Mutating an antibody Fv against Mycobacterium tuberculosis ribonuclease VapC47

Target, VapC47: MIYMDTSALTKLLISEPETTELRTWLTAQSGQGEDAATSTLGRVELMRVVARYGQPGQTERARYLLDGLDILPLTEPVIGLAETIGPATLRSLDAIHLAAAAQIKRELTAFVTYDHRLLSGCREVGFVTASPGAVR

Starting Fv: VH: EVQLVQSGAEVKKPGASVKVSCKASGYTSIRYDLHWVRQAPGQGLEWIGGIRLVSGITFYRRKFQGRVTMTADTSTSTVYMELSSLRSEDTAVYYCARENMILLISIYWGQGTLVTVSS VL: DVQVTQSPSSLSASVGDRVTITCRSSESISDLDGKSFLSWYLHKPGKAPQLLIYEASKLYSGVPDRFSGSGSGTDFTLTISSLQPEDFATYYCQQASINSSTFGQGTKVEIK

Backbone model:
Amino acid sequence: MIYMDTSALTKLLISEPETTELRTWLTAQSGQGEDAATSTLGRVELMRVVARYGQPGQTERARYLLDGLDILPLTEPVIGLAETIGPATLRSLDAIHLAAAAQIKRELTAFVTYDHRLLSGCREVGFVTASPGAVR
Amino acid sequence: EVQLVQSGAEVKKPGASVKVSCKASGYTSIRYDLHWVRQAPGQGLEWIGGIRLVSGITFYRRKFQGRVTMTADTSTSTVYMELSSLRSEDTAVYYCARENMILLISIYWGQGTLVTVSS
Amino acid sequence: DVQVTQSPSSLSASVGDRVTITCRSSESISDLDGKSFLSWYLHKPGKAPQLLIYEASKLYSGVPDRFSGSGSGTDFTLTISSLQPEDFATYYCQQASINSSTFGQGTKVEIK
């Protein structure tokens, strides 16, 4: 299982410098049978990105993308974990992403993000991270 | 490992219907589109349509609209394609293919099901 | 909807030959953020189609590097740099979009 936060999902919807390598990396993971996930938070954040920055037709593409992902629920235990997970400097929404991904910790082969704070949080909790195409 | 296993060959008469199954194994995820593609003798690959498993939404090529019905049983990870009012030109090998909805590529294909329509 | 047309319909070649197949789309594919959703498949009778190239030019994992794809917009090319015995097959370009798919009519590569 691969967890993607909103920074990764946005690159699949809006072409950015990392988009090409992210898609190549995901193709290799898919060929190995890995499925991708996000959370209800990632779903909300992606749709809000589209509402703010979207071109005509991107809402339909975003919905299609989300239909291809496992959407992890934000249960009471997940919210409770989000209160304490990771470093104290982690923003609340980033902590929710970490706590959501913890639901699939045993199956998690990579946490995909381009957010530096979230990368630091992933390292603290021991998640394997990926940021394909990210440079210096 | 993901595998798509289709039902066996069928022989039908003109005017009948055929129902071909495609069962996914290795994973039980429903986060994909399942497409059907056929090849008639001496012809190329022809896309028929697909079904989005998460929602049950179907989309058919216009040529097949009104003759094809796709359904899914998510509890068994099985998709069905029913083609009605069969004609001799419907004789083909029918393939199912799993489309990755993130990438819009089809890596996993079924082995094919020969449907023969003869009088 | 999008139409894709392949050329040639068939060709004869020998082992070691360079083979070039073209695909032309009725609509520009690169208008999706500069990305093409054009793929190339290999198909042999009695077997399922096999993905070779995706996003016009990306080589799928495990596909030999003698296969390459190029092109953007409406014009795309599949090249086999040195044909091998296992490459005699029919090749298809495919355009994929949300809720739709279109295959070219195919190019049969036959032994000379």
């Amino acid at each position: 299982m691969i967890y993607m936060d909103t920074s990764a999902l946005t690159k699949l919807l809006i072409s950015e410098p990392e988009t090409t390598e992210l898609r190549t990396w995901l193709t290799a993971q898919s060929g190995q049978g890995e499925d991708a996930a996000t959370s209800t938070l990632g779903r909300v954040e992606l749709m809000r990105v589209v509402a703010r920055y979207g071109q005509p037709g991107q809402t339909e593409r975003a919905r299609y993308l989300l239909d291809g992902l496992d959407i992890l629920p934000l249960t009471e235990p997940v919210i409770g974990l989000a209160e304490t997970i990771g470093p104290a400097t982690l923003r609340s929404l980033d902590a929710i992403h970490l706590a959501a991904a913890a639901q699939i910790k045993r199956e998690l082969t990579a946490f995909v993000t381009y957010d530096h704070r979230l990368l630091s949080g992933c390292r603290e909790v021991g998640f394997v991270t990926a940021s394909p195409g990210a440079v210096r | 490992e993901v595998q798509l296993v289709q039902s066996g060959a069928e022989v039908k008469k003109p005017g009948a219907s055929v129902k071909v199954s495609c069962k996914a194994s290795g994973y039980t995820s429903i986060r994909y589109d399942l497409h059907w593609v056929r090849q008639a003798p001496g012809q190329g690959l022809e896309w028929i349509g697909g079904i989005r498993l998460v929602s049950g939404i179907t989309f058919y090529r216009r040529k097949f609209q009104g003759r094809v019905t796709m359904t899914a049983d998510t509890s068994t990870s099985t998709v069905y394609m029913e083609l009605s009012s069969l004609r001799s030109e419907d004789t083909a090998v029918y393939y199912c293919a799993r489309e990755n909805m993130i990438l819009l590529i089809s890596i996993y294909w079924g082995q094919g099901t020969l449907v023969t329509v003869s009088s | 909807d999008v139409q894709v047309t392949q050329s040639p319909s068939s060709l004869s070649a020998s082992v070691g030959d360079r083979v070039t197949i073209t695909c032309r789309s009725s609509e520009s594919i690169s208008d999706l953020d500069g990305k093409s959703f054009l793929s190339w498949y290999l198909h042999k009778p009695g077997k399922a189609p096999q993905l070779l190239i995706y996003e016009a030019s990306k080589l799928y994992s495990g596909v030999p590097d003698r296969f390459s794809g190029s092109g953007s917009g409406t014009d795309f090319t599949l090249t086999i740099s040195s044909l091998q015995p296992e490459d005699f097959a029919t090749y298809y370009c495919q355009q994929a979009s949300i809720n739709s798919s279109t295959f070219g009519q195919g190019t049969k590569v036959e032994i000379k």

The site was mostly helical, with target R23 to G31 on one side, target R61 to D70 on the other, and the target's D35 on a nearby strand. CDR-H3 laid a hydrophobic stretch, VH M101 to I105, across both sides. CDR-H1 and CDR-H2 met target Y64 and D67 to D70, while VL gathered mainly around target R23 and T27.

All structures and outcomes here come from computation, and none was measured. Antibody residues are marked VH or VL and numbered sequentially along each chain.

1. The first variant was VH I105Y/VL K58Q. VH I105 had rested on target T27, and VL K58 had hydrogen-bonded to target T24 and the T20 backbone. In the prediction, the pair seemed to diminish affinity, so the starting Fv remained the running best. The tyrosine added a hydrogen bond to target T27, but the glutamine only grazed the lysine's partners, and the salt bridge from VH R98 to target D35 disappeared. Glutamine may have been too short to replace lysine, although either mutation could have been responsible.

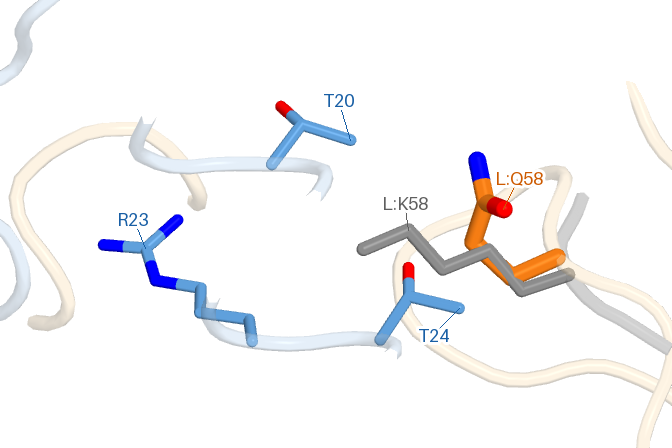
VL K58Q beside target T20, R23 and T24, with the old side chain in gray, the new one in orange and target residues in blue. These views use one predicted model apiece and draw its polar contacts as dashes; the description keeps to bonds found in a majority of the models.

2. Next came VH R52W/VH M101F/VL F37Y. VH R52 had lain against target Y64, VH M101 against target Y64, D67 and G68, and VL F37 against target R23. Modeling suggested that, with these mutations, the Fv lost a great deal of affinity, and they were dropped. There was no reliable pose from which to read contacts. Two bulky rings near target Y64 may have crowded the interface.

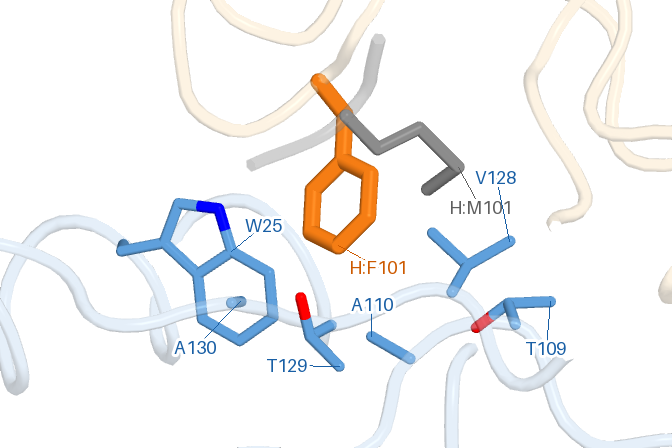
VH M101F, with the previous binder overlaid on the new pose and target W25, T109, A110 and V128 to A130 drawn.

3. VH R31N was tried alone. This CDR-H1 arginine had covered target G68, L69 and D70, bonding to the L69 backbone and forming a salt bridge with D70. The predicted outcome for engagement of the target was a large improvement, making this the running best. Asparagine touched the same three residues without either polar interaction, and the VH I102 backbone gained a hydrogen bond to target R61. A compact, neutral side chain probably let the loops settle better, which would have outweighed an exposed salt bridge.

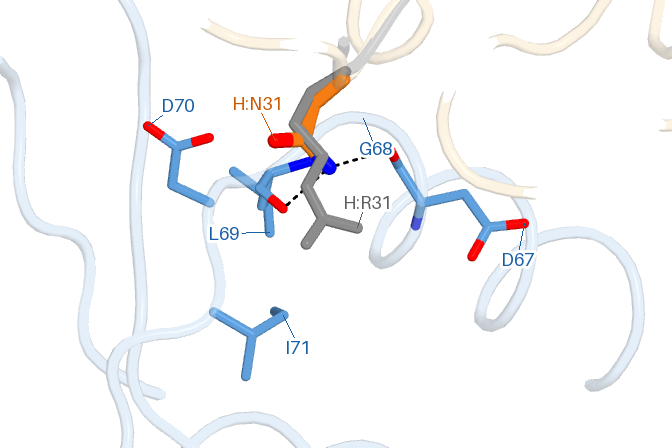
VH R31N beside target D67 to I71.

4. In VH V54Y/VL K35E, the CDR-H2 valine had sat against target D67, and the CDR-L1 lysine had only brushed target P56 and G57. With both mutations present, modeled binding appeared diminished, and neither was kept. The tyrosine hydrogen-bonded to target D67, while the glutamate found no stable partner. VH L103 lost its backbone bond to target R23, and VH I105 came off target T27. The new bond apparently did not make up for a looser CDR-H3.

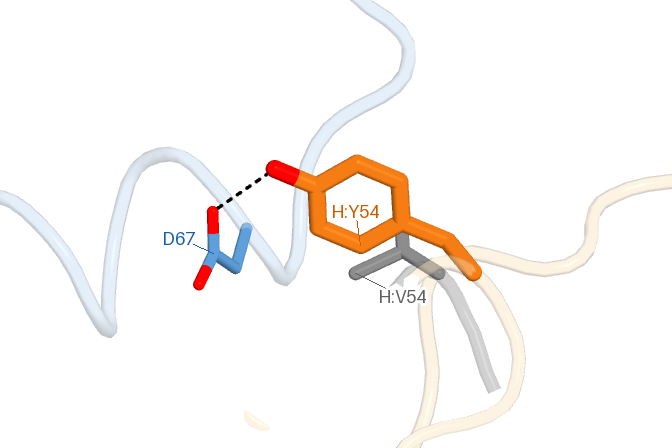
VH V54Y beside target D67.

5. VL F37Y, now alone, added a hydroxyl to the CDR-L1 ring that had leaned on target R23. It seemed to leave predicted affinity about intact, and the running best stood. Tyrosine kept that packing and added a hydrogen bond to the arginine, while contacts elsewhere came and went. Either ring evidently fitted, which pointed to the VH mutations as the likelier trouble in variant 2.

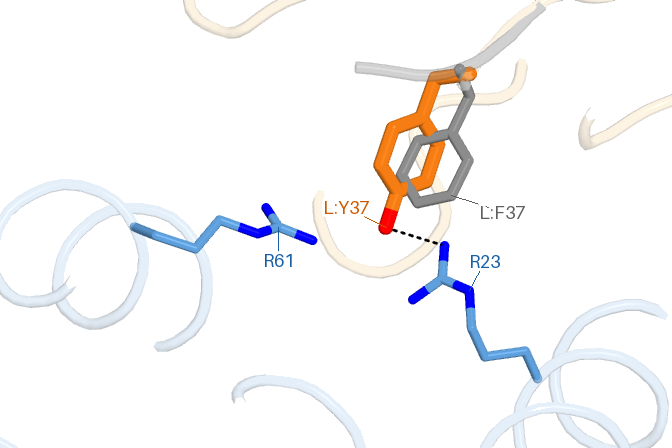
VL F37Y with target R23 and R61.

6. VH I102V/VL K35I shortened a CDR-H3 residue that had nestled against target L12, L65 and L69, with backbone bonds to target R23 and R61. It also replaced the lysine skimming target P56 and G57. Modeling suggested that the Fv gained affinity, and both mutations joined the running best. Valine retained the contacts with target L65, L69 and R23. VL I35 lightly touched target T19 and R23, and VL L32 reached target L13. The leucine patch may have suited a smaller side chain, but the VL mutation could equally have helped.

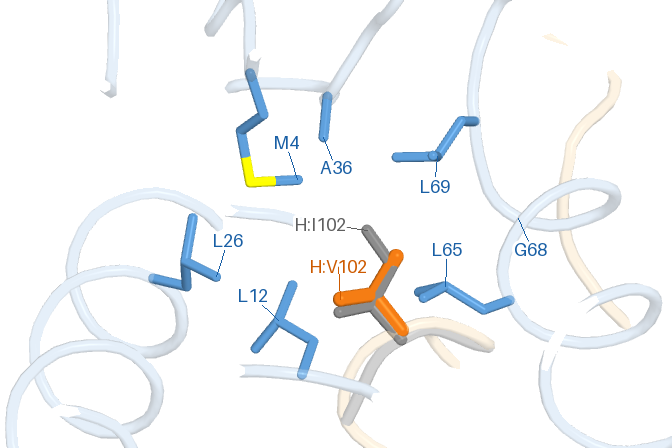
VH I102V among target M4, L12, L26, A36, L65, G68 and L69.

7. VL D33N/F37Y/S97D followed. VL D33 had grazed target S15, VL F37 had rested on target R23, and VL S97 in CDR-L3 had lacked a regular partner. The computed outcome for target engagement was essentially no change, so the set was not adopted. The asparagine bonded to the backbones of target L13 and S15 and lay against I14 and S15. The tyrosine stayed on target R23, and the aspartate remained unengaged. VL L32 left target L13, perhaps offsetting the new bonds.

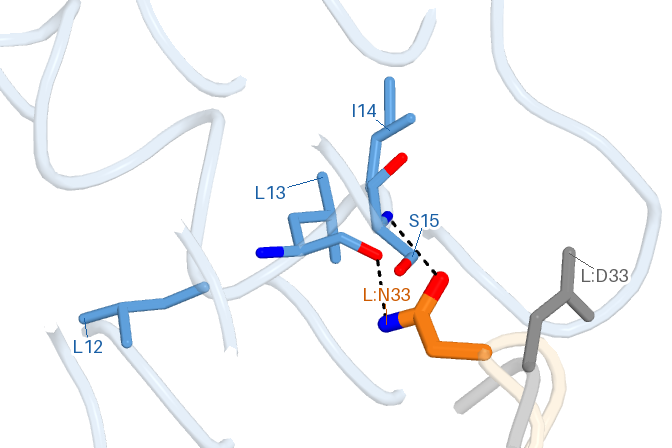
VL D33N beside target L12 to S15.

8. VH Y27K/V102I/I107Y changed a CDR-H1 tyrosine lying on target D35, the valine against target L65 and L69, and a CDR-H3 isoleucine over target S30 and G31. With these in place, predicted binding appeared weaker, and the running best was unchanged. The lysine formed a salt bridge with target D35, the restored isoleucine also touched target G68, and the new tyrosine hydrogen-bonded to target S30. However, VH Y108 lost its bonds to the target backbone at G31 and G33. The result fitted a preference for valine at VH 102, though a ring at VH 107 might also have disturbed its neighbor.

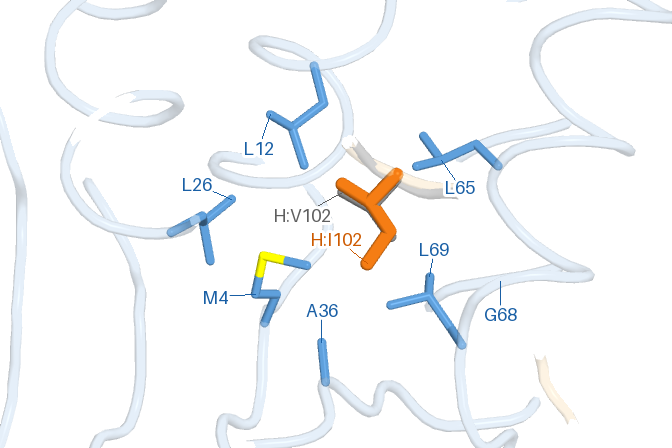
VH V102I among target M4, L12, L26, A36, L65, G68 and L69.

9. The next variant was VH M101K/VH I105H/VL S61F. The methionine had spanned target Y64, D67 and G68, the isoleucine had met target T27, and the CDR-L2 serine had just reached target A28. The trio seemed to cut modeled affinity sharply and was discarded. Lysine kept the methionine's contacts and added a salt bridge to target D67, histidine scarcely met target T27, and phenylalanine covered target T27 and A28. The bridge from VH R98 to target D35 was lost. Partly burying a charge at VH 101 may have cost more than its salt bridge repaid, but that mutation was never isolated.

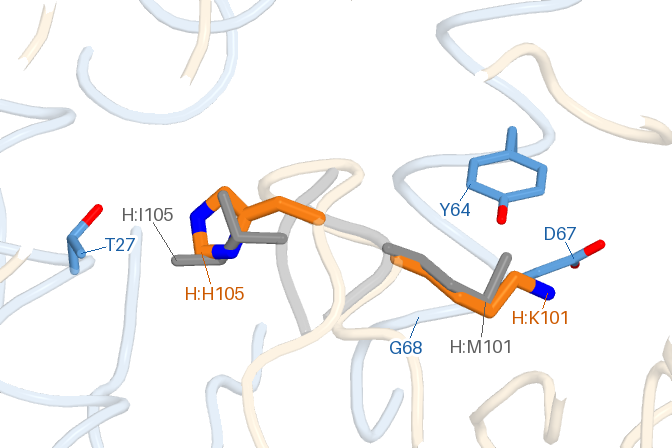
VH M101K/I105H with target T27, Y64, D67 and G68.

10. VH Y32A/L104I altered a CDR-H1 tyrosine with no lasting target contact and a CDR-H3 leucine on target Y64. The calculations suggested that the Fv lost affinity, so the pair was left behind. Isoleucine still met target Y64, and alanine stayed out of contact. The VH V102 backbone bond switched from target R23 to R61, and VH I105 slipped off target T27. Possibly the tyrosine had been bracing CDR-H3 from within the antibody.

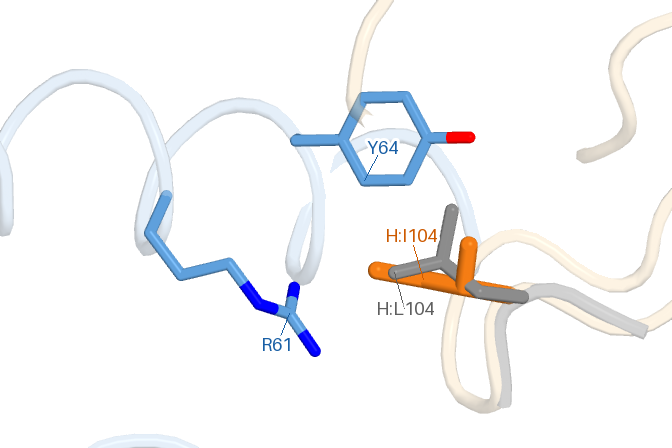
VH L104I with target R61 and Y64.

11. In VH S29D/VH V102Y/VL I98R, the CDR-H1 serine had skirted target D35 and D70. The valine had contacted target L65, L69 and R23, and the CDR-L3 isoleucine had pressed on target R61 and Y64. The predicted outcome for engagement was a large loss, and nothing was carried forward. The Fv could not be placed with confidence, so any explanation rested on chemistry alone. Aspartate near two acids, tyrosine in valine's space and arginine beside target R61 were all plausible liabilities.

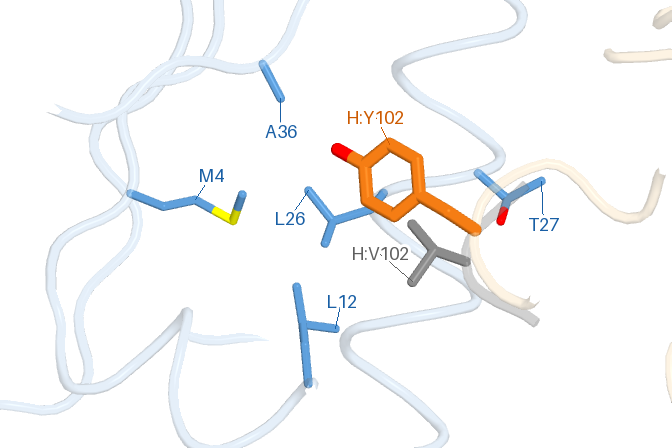
VH V102Y, with the previous binder overlaid on the new pose and target M4, L12, L26, T27 and A36 drawn.

12. Then came VH N31K/R98N/L103Y. VH N31 had lain along target D67 to L69, bonding to the L69 backbone, and VH R98 had paired with target D35. VH L103 had covered target R23, L26 and T27, with a backbone bond to that arginine. In the presence of these mutations, computed binding appeared greatly diminished, and the running best stood. No trustworthy pose emerged. A long cation back at VH 31 ran against the lesson of variant 3, but removing the salt bridge or enlarging VH 103 could also have hurt.

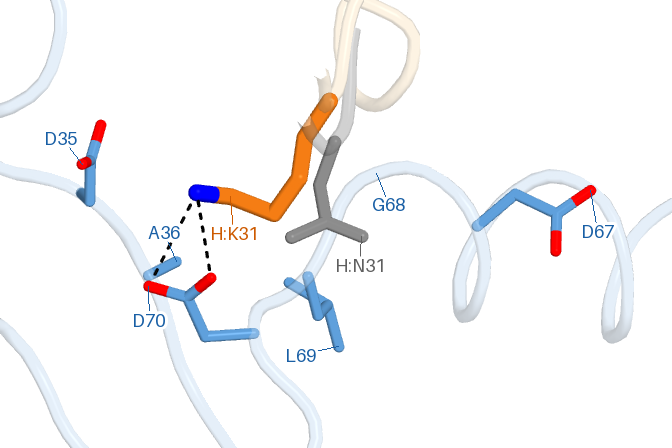
VH N31K with target D35, A36 and D67 to D70.

13. VH E99Q/L104I/I107L made three conservative changes in CDR-H3. The glutamate had hydrogen-bonded to target Y64, the leucine had rested on that ring, and the isoleucine had covered target S30 and G31. The set seemed to enhance predicted affinity slightly and became the running best. VH Q99 and I104 preserved their predecessors' contacts, while VH L107 kept only target S30. The contacts did not explain the gain. Still, VH L104I was acceptable here, making VH Y32A the likelier cause in variant 10.

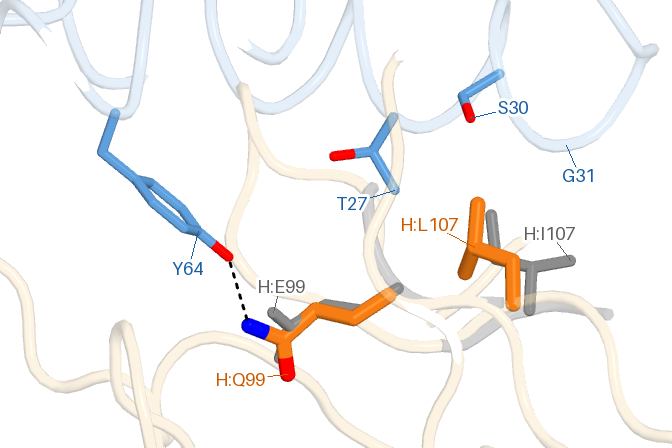
VH E99Q/I107L with target T27, S30, G31 and Y64.

14. VH D33E/I105L lengthened a CDR-H1 aspartate that had hydrogen-bonded to target Y64 and replaced an isoleucine by then only brushing target T27. Modeling suggested that the Fv retained about the same affinity, and the pair was not taken up. Glutamate kept the bond and added packing against target Y64, while leucine stayed marginal. CDR-L1 gained contacts, but VH R98 lost its salt bridge and VH L103 its packing on target R23, so the effects may have canceled.

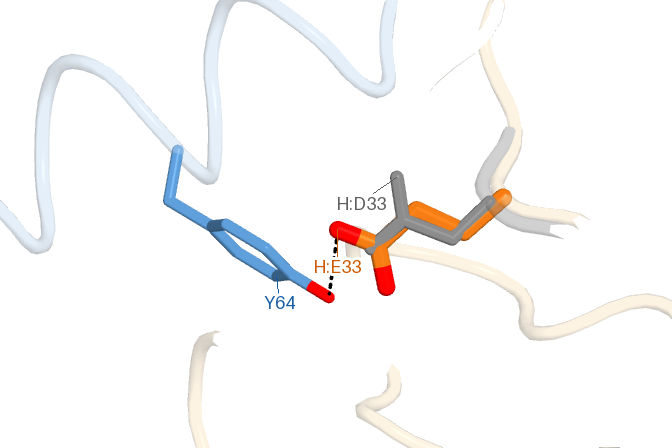
VH D33E beside target Y64.

The best design overall was variant 13, which carried VH R31N/E99Q/I102V/L104I/I107L and VL K35I. Its interface was modeled with confidence, and it was predicted to bind far better than the starting Fv.

Final Fv: VH: EVQLVQSGAEVKKPGASVKVSCKASGYTSINYDLHWVRQAPGQGLEWIGGIRLVSGITFYRRKFQGRVTMTADTSTSTVYMELSSLRSEDTAVYYCARQNMVLIISLYWGQGTLVTVSS VL: DVQVTQSPSSLSASVGDRVTITCRSSESISDLDGISFLSWYLHKPGKAPQLLIYEASKLYSGVPDRFSGSGSGTDFTLTISSLQPEDFATYYCQQASINSSTFGQGTKVEIK

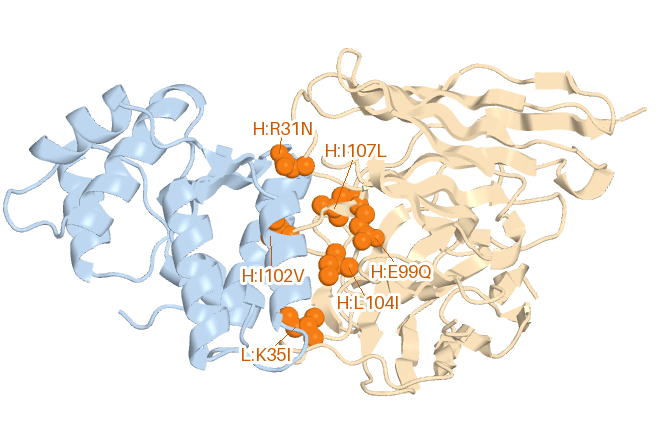
The final complex, with the target in pale blue, the Fv in pale orange and side chains that differ from the start as orange spheres.

For this face of VapC47, the predictions favored an aliphatic CDR-H3 core: VH M101 and I104 on target Y64, a small VH V102 against target L65 and L69, and VH L103 on target R23, L26 and T27. The clearest single preference was compact, neutral asparagine over arginine at VH 31.

Around that core, the favored design kept polar partners: VH D33 and Q99 for target Y64, VH R98 for target D35, VH Y108 for the target backbone near G31, VL E55 for target R23, and VL K58 for target T20 and T24. VL 37 accepted either phenylalanine or tyrosine against target R23.

The predictions disfavored variants with new aromatic rings in CDR-H2 or CDR-H3, a charge at VH 101, or alanine in place of VH Y32, although all of these were tried alongside other mutations. Extra hydrogen bonds and salt bridges repeatedly came without any predicted benefit, and the gains came with small or similarly sized neutral side chains.